# Shaping a nanobody against a DUF7662 domain

A phenylalanine sits on a loop of the target, just after a pair of glycines, with charged residues on the helices nearby. This is the site our nanobody faces on a DUF7662 domain-containing protein from Alphaproteobacteria.

Target sequence: MSKYDPLRRFLRRRGTKDVLLTFNEIERIIGGFLPKAAEAPGWWSNTQSPERNRIQSAAWLDAGYHAEPCKERERIRFRQNIDPK

Starting nanobody: QVQLQESGGGLVQAGGSLRLSCAASERTLSDYAMGWFRQGPGKEREFAAAIGSDGGRTYYADSVKGRFTISRDNDKNTVYLQMNSLKPDDTAVYYCAALNPGSSGLFDRPSEYDYWGQGTQVTVSS

Predicted structure:
């Protein structure tokens, strides 16, 4: 069970196309601090590869979202993926 | 190894204020998120407040939100808990604790904290 499972559940229940969260809100949802690496946009990458297995991205990807860092610091936009087909 | 020392506890009337301090010796706290926990008589240790390593993000238990303020001064290697509008239910031993930034990062669980102070008693009389 990942520490990011609460974020996955939150996004799943939300179900809207567009969810905007600050780091404060994400940390409150997961009950834990984001690592310092999360300050870099690359940490929010939606790409998984055999060389990198990011437990954080599994949470929002499994919920059906892509993460997009905002221009403002410490703010992430989660957009629902593609139409279900 | 991080050694933490709380101070500032004592006896105070309901409605009063106290400021707790938590100082580290020999090692900088700037890499650590920090938390304050409390344990009342016959109760389990419970989360009160947490602060990120840079001091920008703070979190509070519902029971203390609006009355307690956590802060830090990394130059002094110290974390503070300002407690206002104290109630008898706030009577407890208060502990500061350090959360390793490389661990899970969960701030409201005592088991996630690597280092703990000895605790300082706060008693709120009616």
């Amino acid at each position: 069970m990942s520490k990011y499972d609460p974020l996955r559940r939150f996004l799943r229940r939300r179900g809207t196309k567009d969810v905007l969260l600050t780091f404060n809100e994400i940390e409150r949802i997961i009950g834990g601090f984001l690592p310092k690496a999360a300050e870099a946009p690359g940490w929010w990458s939606n790409t998984q590869s055999p060389e990198r297995n990011r437990i954080q991205s599994a949470a929002w990807l499994d919920a059906g979202y892509h993460a997009e860092p905002c221009k403002e610091r410490e703010r992430i936009r989660f957009r629902q993926n593609i139409d279900p087909k | 190894q991080v050694q933490l020392q709380e101070s500032g506890g004592g006896l105070v009337q309901a409605g009063g204020s106290l400021r707790l301090s938590c100082a580290a010796s020999e090692r900088t706290l700037s890499d650590y998120a920090m938390g304050w926990f409390r344990q009342g008589p016959g109760k389990e240790r419970e989360f009160a407040a947490a602060i990120g390593s840079d001091g920008g993000r703070t979190y509070y238990a519902d029971s203390v939100k609006g009355r307690f303020t956590i802060s830090r001064d990394n130059d002094k290697n110290t974390v503070y808990l300002q407690m206002n509008s104290l109630k008898p239910d706030d009577t407890a031993v208060y502990y500061c604790a350090a959360l390793n930034p490389g661990s899970s990062g969960l701030f409201d669980r005592p088991s996630e904290y690597d280092y703990w102070g000895q605790g300082t008693q706060v008693t709120v009389s009616s």

All structures and outcomes here are computed predictions, plausible but untested by experiment. Residues are numbered sequentially along each chain, without an antibody numbering scheme. Every change is to the nanobody, whose binding loops are CDR1, CDR2 and CDR3. Each candidate builds on the running best, initially the starting design.

1. Claim: D108Y, in CDR3, makes a better predicted binder than the starting design. Agree or disagree? Result: agree, it is predicted to bind better. Aspartate only grazes target G31, whereas tyrosine rests against it. Glycine leaves the backbone exposed, which probably suits a flat ring. D108Y is carried forward.

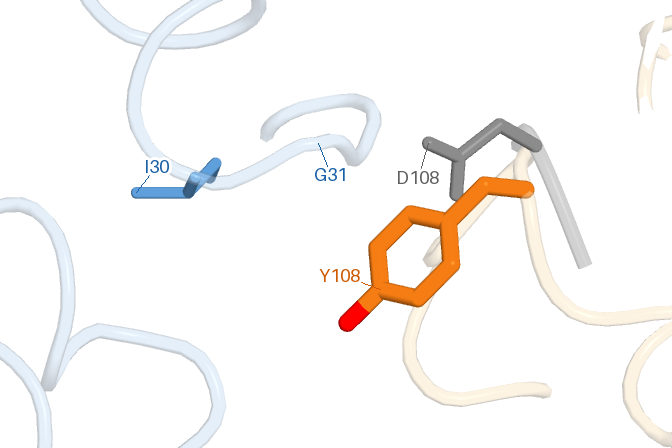
D108Y beside target I30 and G31, with the old side chain gray, the new one orange and target residues blue. Here and below, any dashes link polar atoms that lie close in one sampled model; the text follows the consensus of the predictions, so the two can differ.

2. Claim: A33W in CDR1 plus R57T in CDR2 leaves predicted binding about equal to the running best. True or false? Result: false; it is predicted to be far worse. Binder A33 sits against target F33, while binder R57 lies along target F23, N24 and E27 and forms salt bridges with E27 and E74. The candidate cannot be placed reliably. Crowding or lost charge pairing could be responsible, and both changes are dropped.

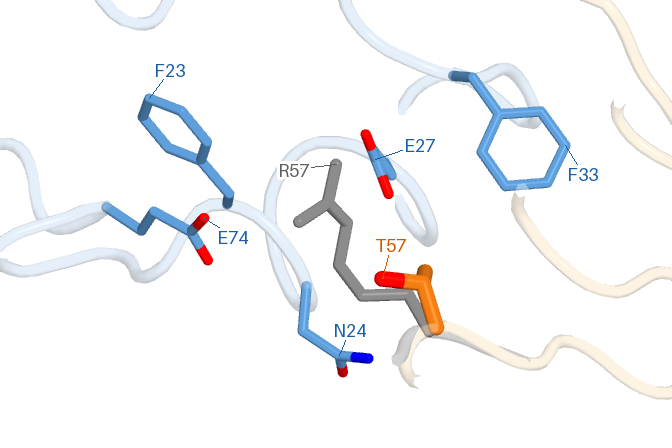
R57T laid onto the earlier design's pose, with target F23, N24, E27, F33 and E74.

3. Relative to the running best, would F107R in CDR3 be expected to raise or lower binding? Result: lower it, most likely. Phenylalanine covers target G31, G32 and F33, with a backbone hydrogen bond to G31. Arginine keeps that bond and adds others to the backbone of target E27, G31 and G32. However, its positive charge approaches target R28, and binder G105 loses its backbone bond to target F33. These costs seem to outweigh the gains.

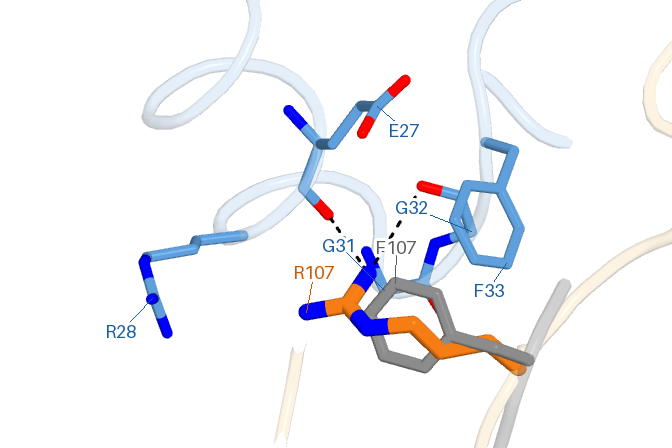
F107R with target E27, R28, G31, G32 and F33.

4. Claim: R57S alone improves on the running best in the model. Agree or disagree? Result: disagree; predicted binding is far worse. Serine is too short and neutral to replace arginine's salt bridges with target E27 and E74, and no dependable pose emerges. This suggests that losing R57 could also be enough to explain candidate 2.

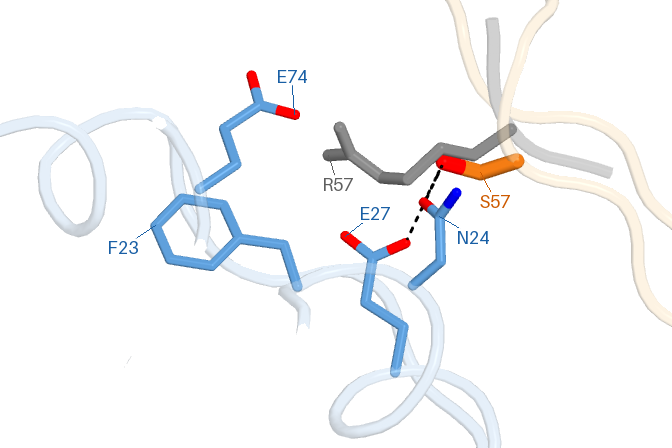
R57S with target F23, N24, E27 and E74.

5. Claim: the Y108F candidate and the running best are predicted to bind about equally. True or false? Result: true, about equally. Either ring lies against target G31, so the hydroxyl appears dispensable. The running best keeps Y108.

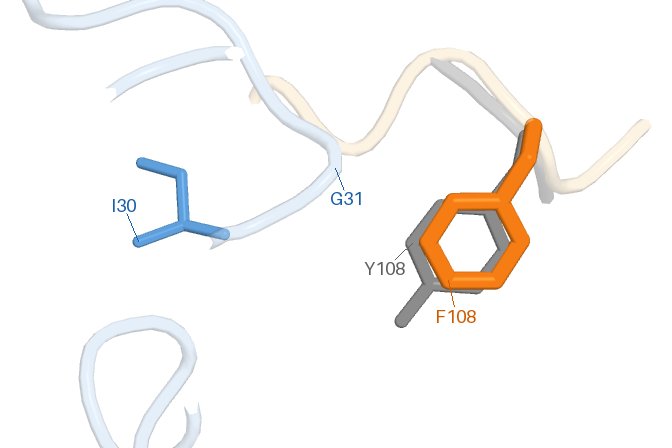
Y108F beside target I30 and G31.

6. Would Y59W, in CDR2, be expected to raise or lower binding? Result: lower it, most likely by a lot. Tyrosine hydrogen-bonds to target N24 and E27 and nestles against R28 and F33. With tryptophan, the model finds no convincing arrangement, perhaps because the larger ring fits neither the space nor the bonding geometry.

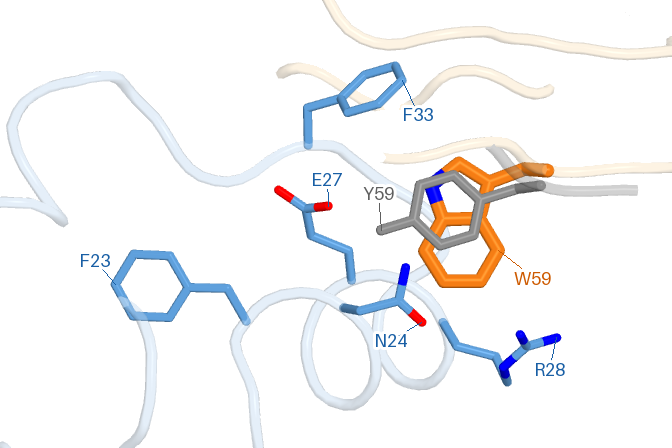
Y59W among target F23, N24, E27, R28 and F33.

7. Claim: F107E gives a better predicted binder than the running best. Agree or disagree? Result: disagree; it is predicted to bind far worse. The ring over target G31, G32 and F33 is gone, and the new pose is uncertain. Glutamate is plausibly a poor cover for this uncharged stretch, especially with target E27 nearby.

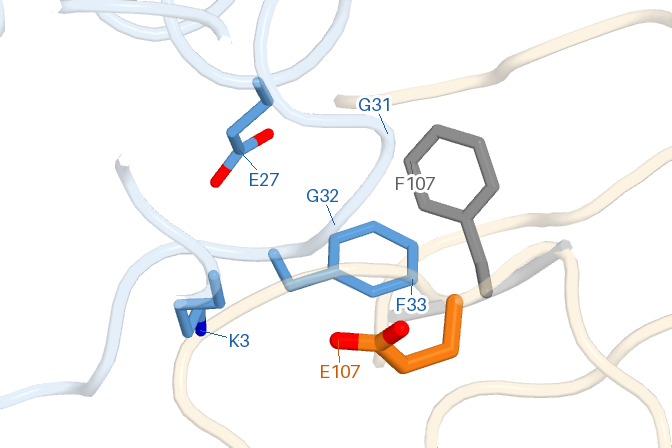
F107E laid onto the earlier design's pose, with target K3, E27, G31, G32 and F33.

8. Claim: F107A and the running best bind about equally in the model. True or false? Result: false; the candidate is predicted to be far worse. It too lacks a trustworthy pose. Alanine brings no charge, so simply losing the broad contact with the target's G31 to F33 stretch appears costly.

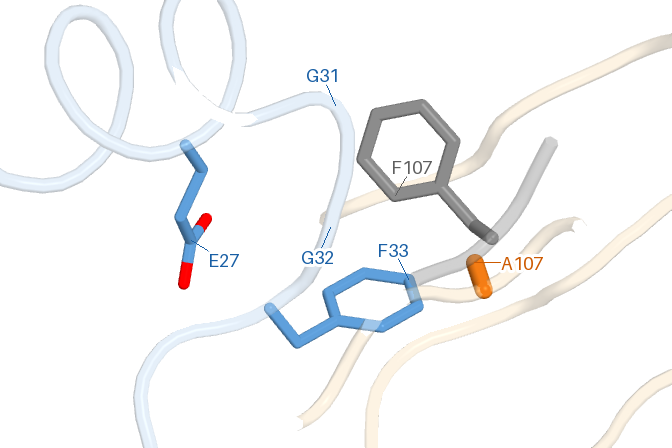
F107A with target E27, G31, G32 and F33.

9. Should we expect Y59F to raise or lower binding? Result: lower it, most likely. The ring still touches target N24, E27, R28 and F33, but the hydrogen bonds to N24 and E27 disappear. Unlike the hydroxyl at binder position 108, this one seems to earn its place.

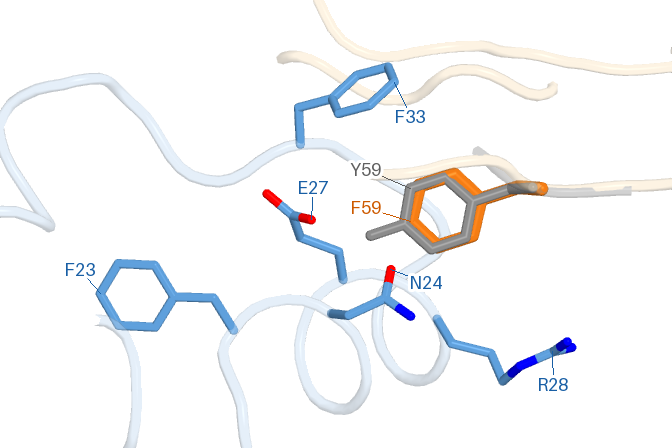
Y59F among target F23, N24, E27, R28 and F33.

10. Claim: D54R in CDR2, together with F107Y, improves predicted binding. Agree or disagree? Result: agree, the pair is predicted to bind better. Binder D54 has no stable contact and, in the starting design, sits near the similarly negative target E39 and E74. Arginine reaches target K36 and E39, forming a salt bridge with E39. Binder Y107 keeps phenylalanine's contacts. The charge reversal is a tempting explanation, but neither change is tested alone. Both are carried forward.

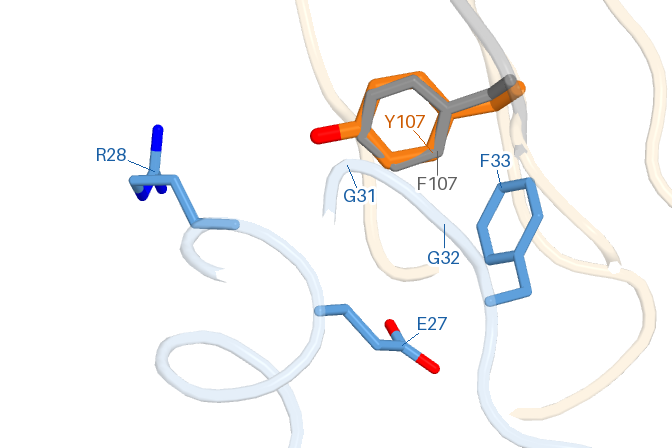
F107Y with target E27, R28, G31, G32 and F33.

11. Claim: Y107I roughly matches the new running best in predicted binding. True or false? Result: false; it is computed to be far worse. Tyrosine spans target G31, G32 and F33, while the isoleucine candidate has no reliable placement. Being hydrophobic is apparently not enough here, and a flat aromatic face seems to matter.

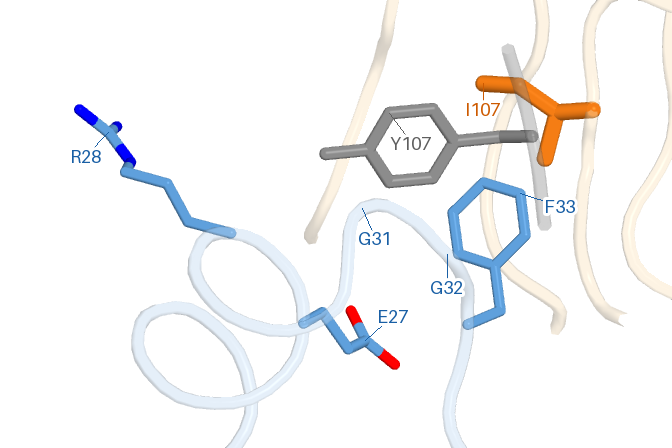
Y107I with target E27, R28, G31, G32 and F33.

12. Would L106D, in CDR3, be expected to raise or lower binding? Result: lower it sharply, most likely. Leucine only brushes target K3, I30, G31 and G32, and aspartate still brushes the glycines. Such faint contacts do not explain so large a drop.

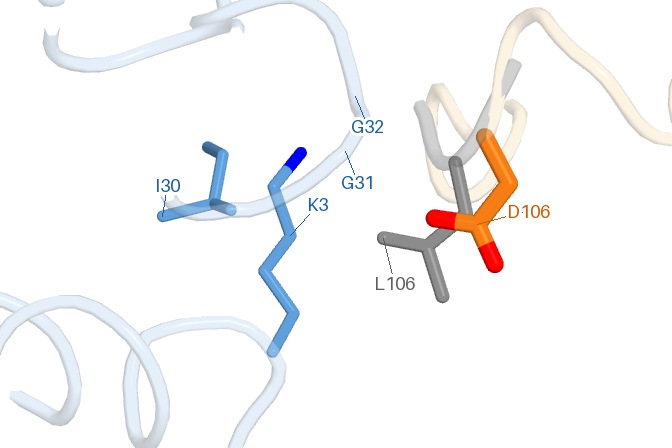
L106D near target K3, I30, G31 and G32.

13. Claim: S104L, in CDR3, is a better predicted binder than the running best. Agree or disagree? Result: agree, modelled binding improves. Serine offers a backbone hydrogen bond to target K3. Leucine instead settles against target K3, Y4, I30, G32 and L34, probably filling a largely hydrophobic patch. Target K3 also gains contact with binder L106 and a salt bridge with binder E112, though binder L99 leaves target F33. S104L is carried forward.

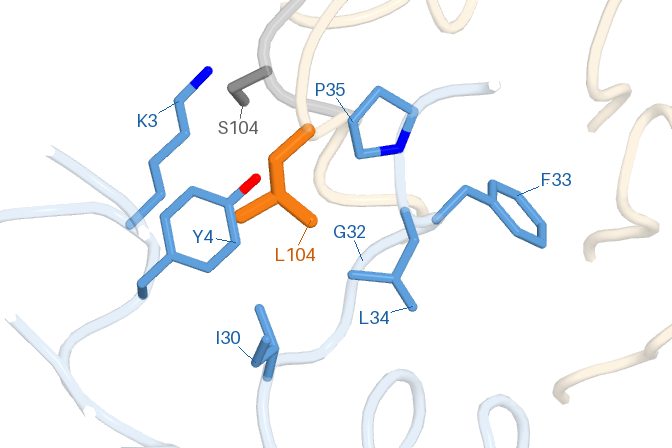
S104L with target K3, Y4, I30, G32, F33, L34 and P35.

14. Claim: L104R plus Y108F leaves predicted binding about the same. True or false? Result: false; the candidate is predicted to bind worse. Arginine trades leucine's packing for a backbone hydrogen bond to target K3. Binder E112 loses its salt bridge, while binder L99 returns to target F33. Binder F108 still rests on target G31, and that change made little difference in candidate 5, so L104R is the likelier cause.

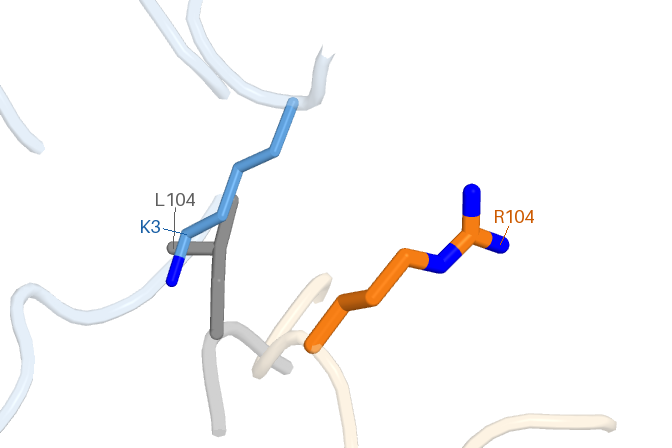
L104R near target K3, with the old binder laid onto the new pose.

15. Relative to the running best, would R57Y be expected to raise or lower binding? Result: lower it, most likely by a wide margin. Tyrosine touches target N24 and E74 and hydrogen-bonds to E74, but the salt bridges vanish. Binder L104 also loses its packing against target K3, Y4 and I30. It gains a backbone bond to K3, and binder L99 regains target F33, but these apparently cannot compensate.

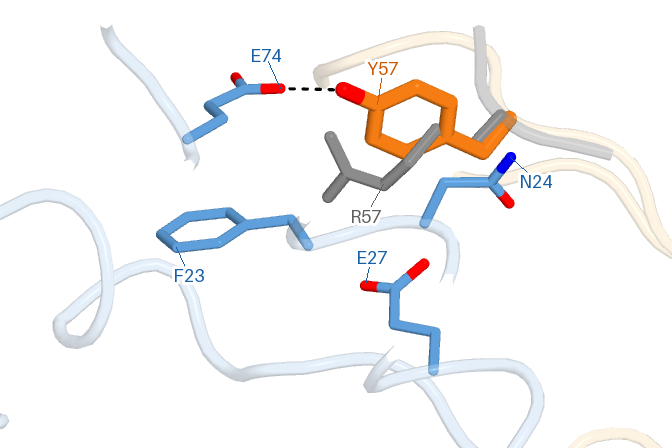
R57Y with target F23, N24, E27 and E74.

16. Claim: D31S in CDR1 plus G105M in CDR3 beats the running best in the model. Agree or disagree? Result: disagree; predicted binding is about equal. Binder position 31 makes no lasting contact either way. Binder position 105 bonds to target F33 backbone to backbone, which methionine also manages. Neither change is kept.

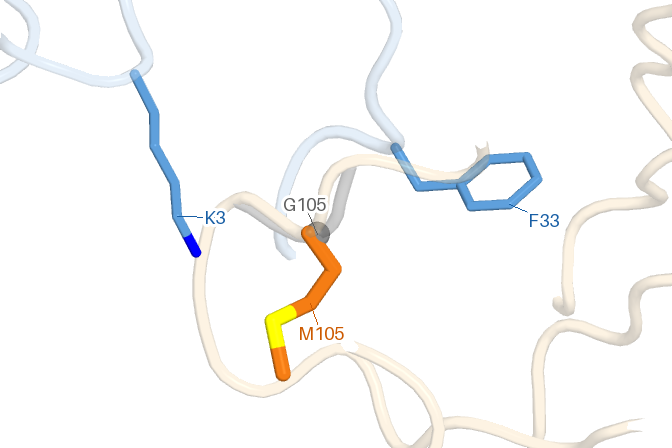
G105M beside target K3 and F33.

The best design overall is candidate 13, carrying D54R, S104L, F107Y and D108Y. Its interface is modelled with confidence, and it is predicted to bind far better than the start.

Final nanobody: QVQLQESGGGLVQAGGSLRLSCAASERTLSDYAMGWFRQGPGKEREFAAAIGSRGGRTYYADSVKGRFTISRDNDKNTVYLQMNSLKPDDTAVYYCAALNPGSLGLYYRPSEYDYWGQGTQVTVSS

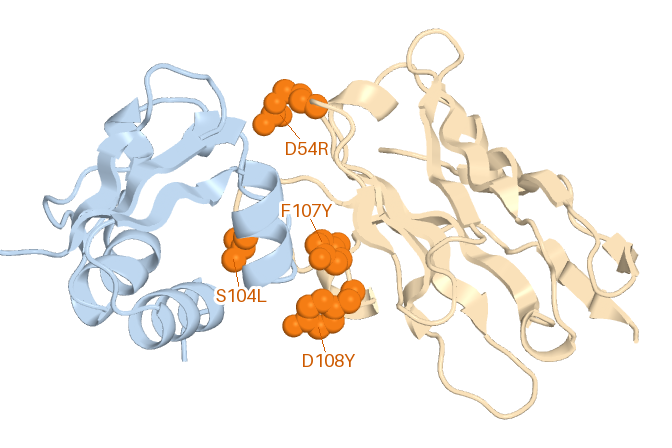
The final complex, with the target pale blue, the binder pale orange and side chains that differ from the start as orange spheres.

What does this target want? In CDR2, the predictions favor arginine at 57 to pair with target E27 and E74, and tyrosine at 59 to hydrogen-bond with target N24 and E27. Arginine at 54 complements target E39, though its benefit is seen only alongside F107Y. In CDR3, they favor phenylalanine or tyrosine at 107 and 108 against the target's glycine-bearing loop, and leucine at 104 against target Y4, I30 and L34.

The predictions argue against neutral replacements at binder position 57, a larger ring or missing hydroxyl at 59, nonaromatic residues at 107, aspartate at 106 or 108, and probably polar residues at 104. The favored binder meets the target's acids with positive charge and covers its exposed loop with flat rings.